User: The target is a bacterial DUF1840 domain-containing protein.

Target sequence: MITFKSKVSGDINYHTKVGLALLTMMGRDHKVPSAMYANDIPAALSRLQLELAKAAEAAAEDATAAAEQQEKASQAESQRSNNEEEKTDPISLTVRAEPLLKLLQQAQQANVGLMWE

Starting nanobody: EVQLVESGGGLVQPGGSLRLSCAASGFDSILLIVIGWVRRAPGKGEELVARLDYLFDRTSYADSVKGRFTISADISKNTAYLQMNSLRVEDTAVYYCARLRKISSLSVLNVDYWGQGTLVTVSS

Model: Every structure here is modeled, so each effect on binding is a prediction rather than a measurement.

User: In the first trial, which direction does binding move with the binder replacement D57→W?

Model: Downward, in the prediction. D57, in CDR2, lies against target K17 and forms a salt bridge with it. Tryptophan cannot supply that negative charge, which may explain the drop, though the variant has no reliable pose. The starting design remains the incumbent.

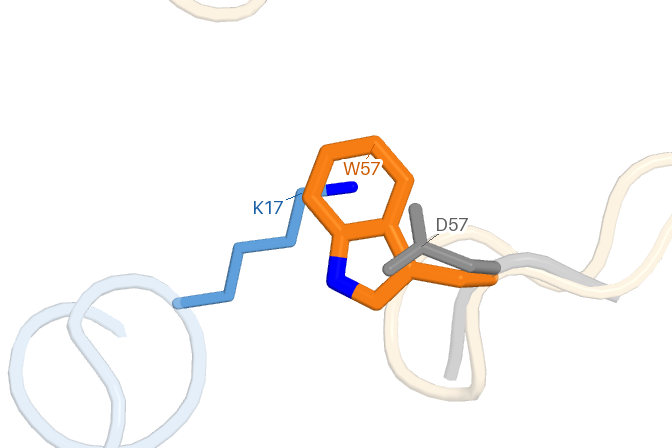
D57→W near target K17, overlaid on the earlier pose, with the old side chain gray, the new one orange and target residues blue. Each close-up shows one of several predicted models, with close polar atoms joined by dashes; the text follows the consensus of the predictions, so the two can differ.

User: Is the R58→L variant a stronger or weaker binder than the incumbent?

Model: Neither, it is predicted to be about on par. R58 in CDR2 only grazes target T88, so there may be little to lose. The leucine's placement is uncertain, and the incumbent stays.

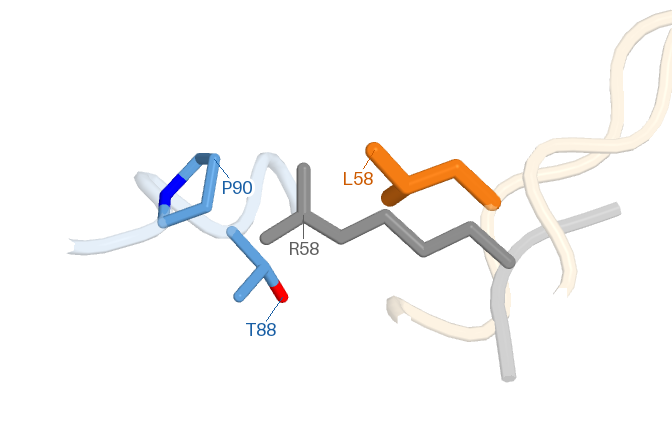
R58→L near target T88 and P90.

User: What would you expect from K102→R with I103→F?

Model: Expect weaker binding, likely. In CDR3, K102 makes a backbone hydrogen bond to target D62, while I103 rests on the target's helical D62, A65 and A66. Phenylalanine may fit that surface poorly, but the pose is unresolved and either replacement could be responsible. Neither is kept.

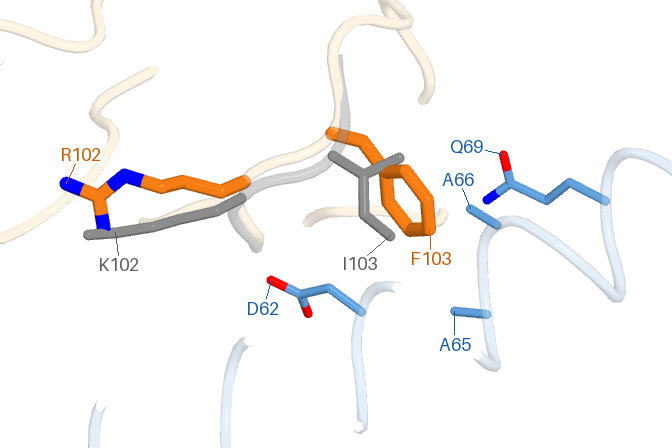
K102→R and I103→F on the earlier pose, with target D62, A65, A66 and Q69.

User: Which way does binding move with R58→I and I103→F?

Model: Downward, as modeled. This alters both the faint touch on target T88 and the packing against D62, A65 and A66, and no dependable pose emerges. I103→F is shared with the previous trial, making it a suspect without isolating it. The incumbent holds.

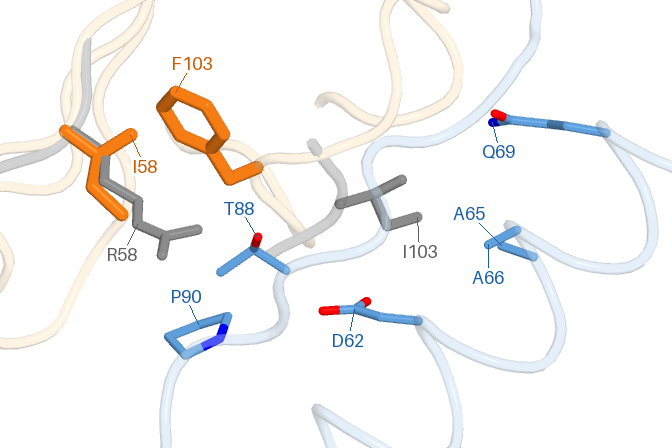
R58→I and I103→F on the earlier pose, with target D62, A65, A66, T88 and P90.

User: Is the variant with L31→M and L55→W stronger or weaker?

Model: Weaker, by prediction. L31 in CDR1 contacts target L20, and L55 in CDR2 nestles against target K17, V18 and L93. Longer or bulkier side chains may disturb this largely nonpolar fit, but the new contacts are uncertain and the effects inseparable. Both leucines stay.

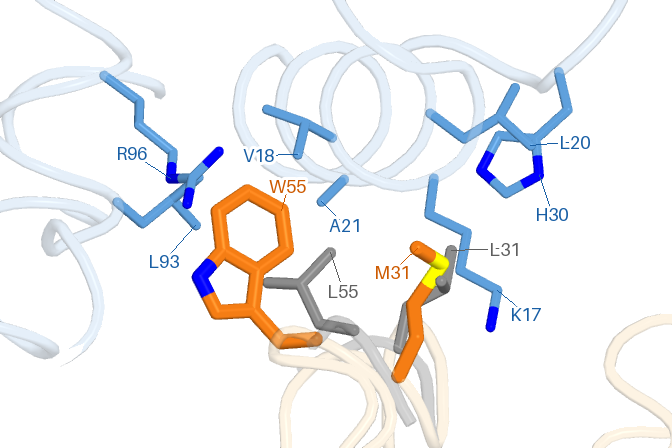
L31→M and L55→W on the earlier pose, with target K17, V18, L20 and L93.

User: What would you expect if S104→P were applied?

Model: Expect much stronger binding, probably. S104 in CDR3 has no lasting target contact, and proline only brushes target E86. However, the pose shifts, and binder R101 gains a salt bridge to target D62. Proline restricts the backbone, so it may hold the loop in a favorable shape. This becomes the incumbent.

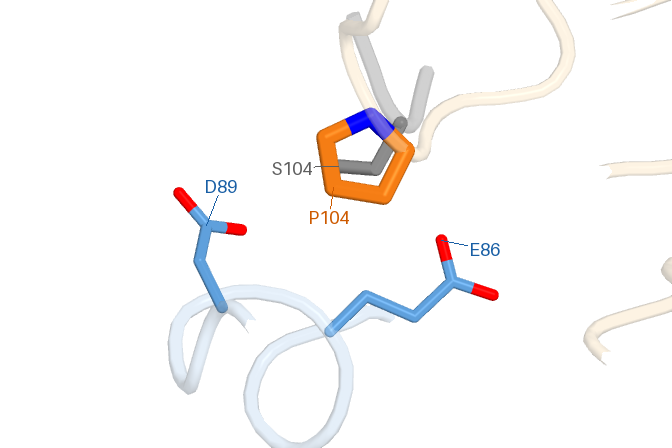
S104→P near target E86 and D89.

User: Which direction does binding move with Y54→P?

Model: Upward, in the model. Y54 in CDR2 leans on target K17 and makes a backbone hydrogen bond to it. Proline keeps the bond and gives up the packing, suggesting the aromatic ring is dispensable. The contacts alone don't explain the gain. P54 is carried forward.

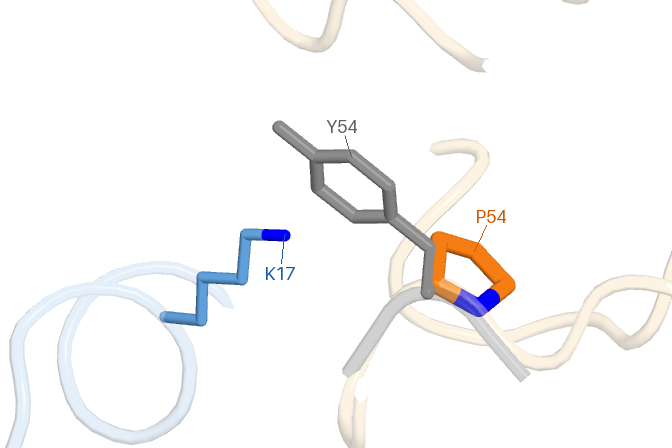
Y54→P beside target K17.

User: Is the S105→N variant stronger or weaker than the incumbent?

Model: Much weaker, the prediction says. S105 in CDR3 just reaches target Q69, and the variant cannot be placed reliably. So light a contact doesn't account for the loss, though the larger amide might disturb the loop. Serine stays.

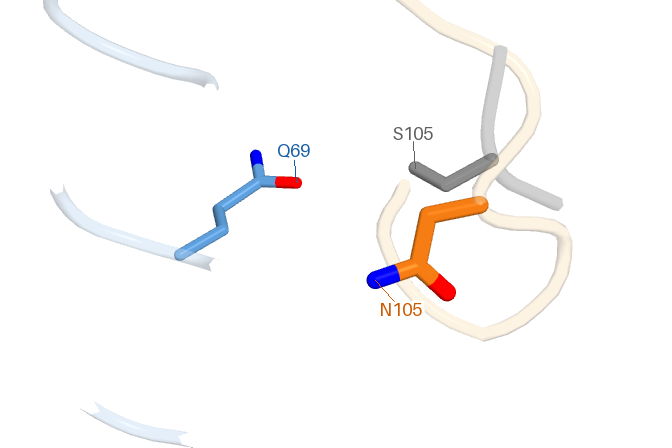
S105→N on the earlier pose, with target Q69.

User: What would you expect from F27→A together with R58→G?

Model: Expect weaker binding, likely. In the incumbent, R58 now hydrogen-bonds to the backbone of target T88 and lies against P90. Glycine loses both contacts, and binder F56 also leaves P90, although S105 gains a hydrogen bond to target Q69. Position 27 in CDR1 has no stable target contact either way, but could matter for loop shape. Neither replacement is kept.

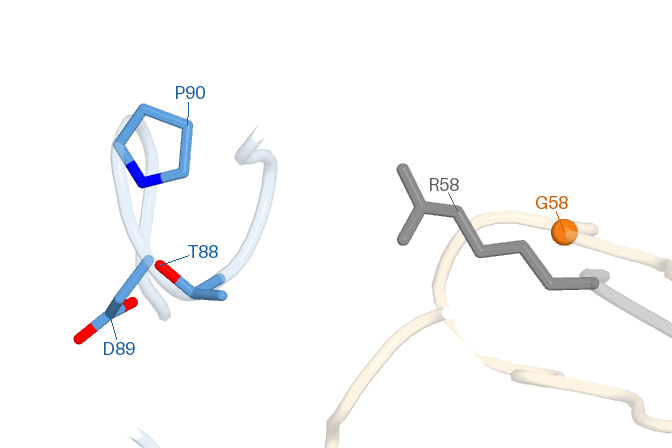
R58→G near target T88, D89 and P90.

User: Which way does binding go with L32→Y and L55→I?

Model: Sharply downward, as computed. L32 in CDR1 sits against target A21, T24 and M25, and L55 against target K17, V18 and L93. Tyrosine adds bulk and a hydroxyl, while isoleucine branches closer to the backbone. Either might spoil the fit to these helices, but there is no trustworthy pose to check. The incumbent stands.

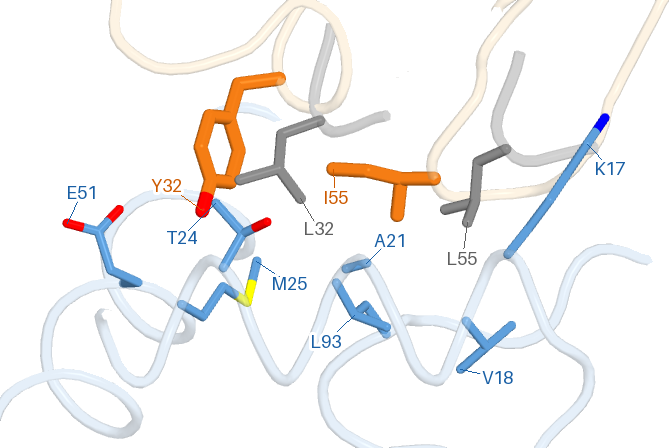
L32→Y and L55→I with target K17, V18, A21, T24, M25 and L93.

User: Is the variant with P54→D and D112→Q stronger or weaker?

Model: Stronger, by prediction. D54 keeps the backbone hydrogen bond to target K17 and adds a salt bridge, while binder framework residue I75 also comes against that lysine. Position 112 in CDR3 has no persistent target contact before or after. The charge pairing is the likelier cause, though no trial isolates it. Both replacements enter the incumbent.

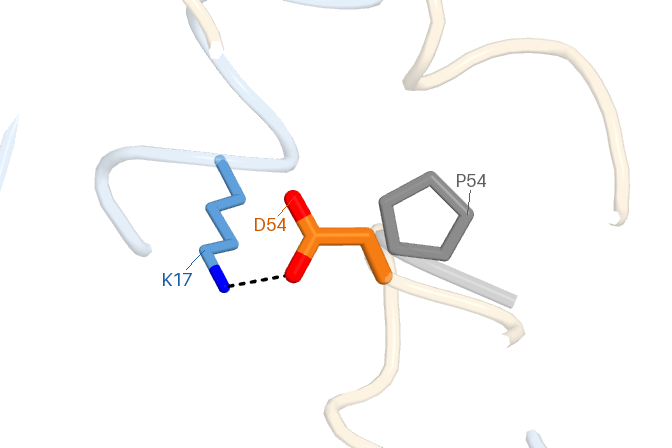
P54→D beside target K17.

User: What would you expect from S105→N on this incumbent?

Model: Expect far weaker binding, likely. Asparagine loses serine's light touch on target Q69, and binder R101 loses its salt bridge to target D62. That suggests position 105 acts indirectly, through the arrangement of CDR3. S105 is retained.

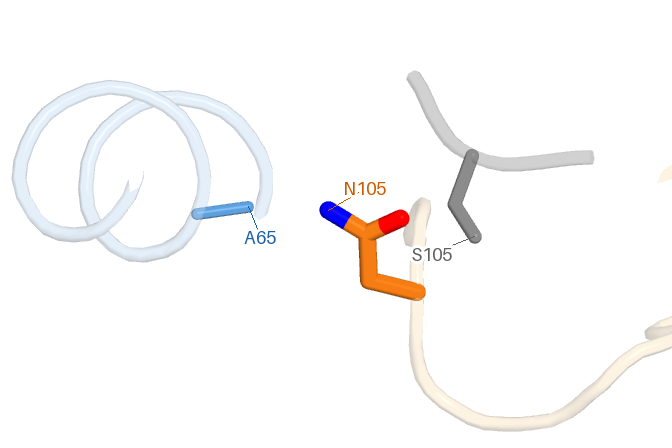
S105→N near target A65, with the old binder overlaid on the new pose.

User: Which direction does binding move with I103→F alone?

Model: Steeply downward, in the prediction. Isoleucine covers target D62, A65 and A66, whereas phenylalanine keeps only A66, and binder L32 loses target T24. Binder D28 gains packing on T24 and a salt bridge to target R47, and S105 hydrogen-bonds to target Q69, but these don't compensate. The flat ring seems a poor match for this helix face, and I103 stays.

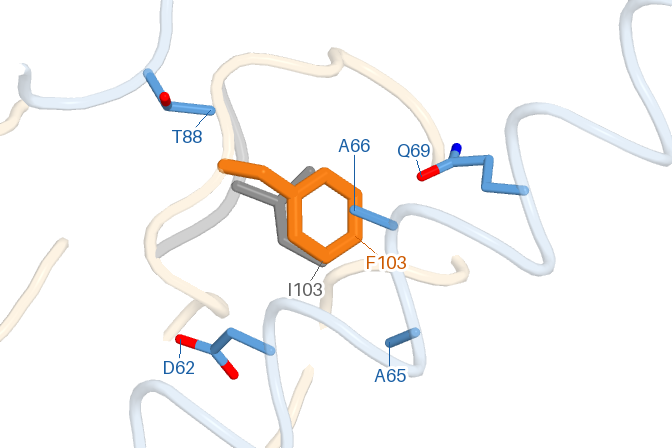
I103→F with target D62, A65, A66, Q69 and T88.

User: Is the I103→T variant a stronger or weaker binder?

Model: Much weaker, as modeled. Threonine is branched like isoleucine but smaller and polar, and it only skims target D62 and A66. Binder D28 again picks up target T24 and R47 without rescuing the result. Taken with phenylalanine, this suggests the site needs nonpolar bulk of a particular shape. The incumbent is unchanged.

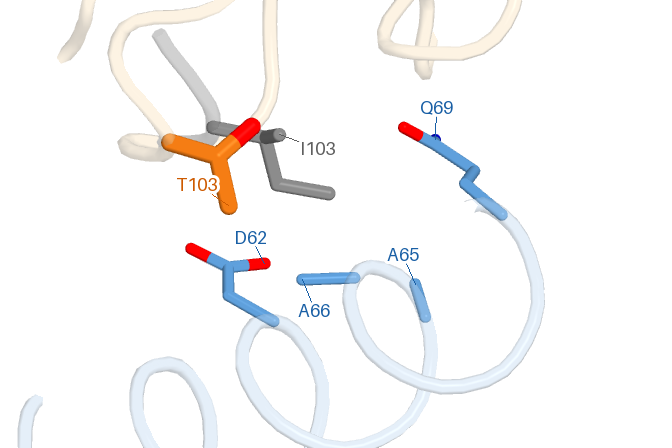
I103→T with target D62, A65, A66 and Q69.

User: What would you expect if N110→S were applied?

Model: Expect much weaker binding, probably. N110 in CDR3 hydrogen-bonds to target Q69, while serine makes only glancing contact, presumably because it is too short to keep the bond. N110 stays.

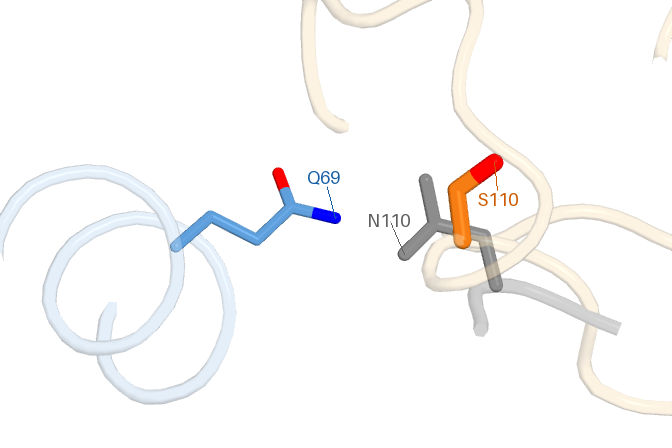
N110→S beside target Q69.

User: Which design ranks best overall?

Model: The one carrying Y54→D, S104→P and D112→Q. It is predicted to bind far better than the start, with a confidently modeled interface.

Its sequence: EVQLVESGGGLVQPGGSLRLSCAASGFDSILLIVIGWVRRAPGKGEELVARLDDLFDRTSYADSVKGRFTISADISKNTAYLQMNSLRVEDTAVYYCARLRKIPSLSVLNVQYWGQGTLVTVSS

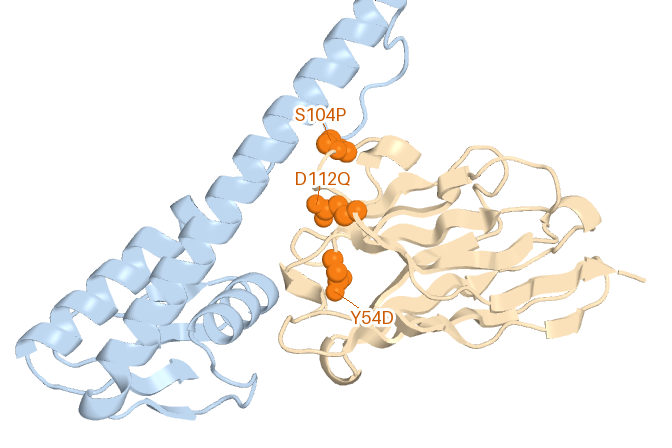
The final complex, with the target pale blue, the binder pale orange and side chains that differ from the start as orange spheres.

User: What does this target want from a binder?

Model: The predictions favor acidic side chains at binder positions 54 and 57, both pairing with target K17, and leucines at 31, 32 and 55 against the target helix running from K17 to M25. Binder F56 and R58 cover target P90, with R58 also bonding to the backbone of T88.

In CDR3, they favor R101 for its salt bridge to target D62, a backbone hydrogen bond from position 102 to the same residue, and isoleucine at 103 against target D62, A65 and A66. Proline at 104 and serine at 105 appear to support the loop, while asparagine at 110 reaches target Q69.

They disfavor tryptophan at 57, phenylalanine or threonine at 103, asparagine at 105 and serine at 110. Changing the three leucines or cutting R58 back to glycine also looks unfavorable, though that evidence comes only from paired replacements.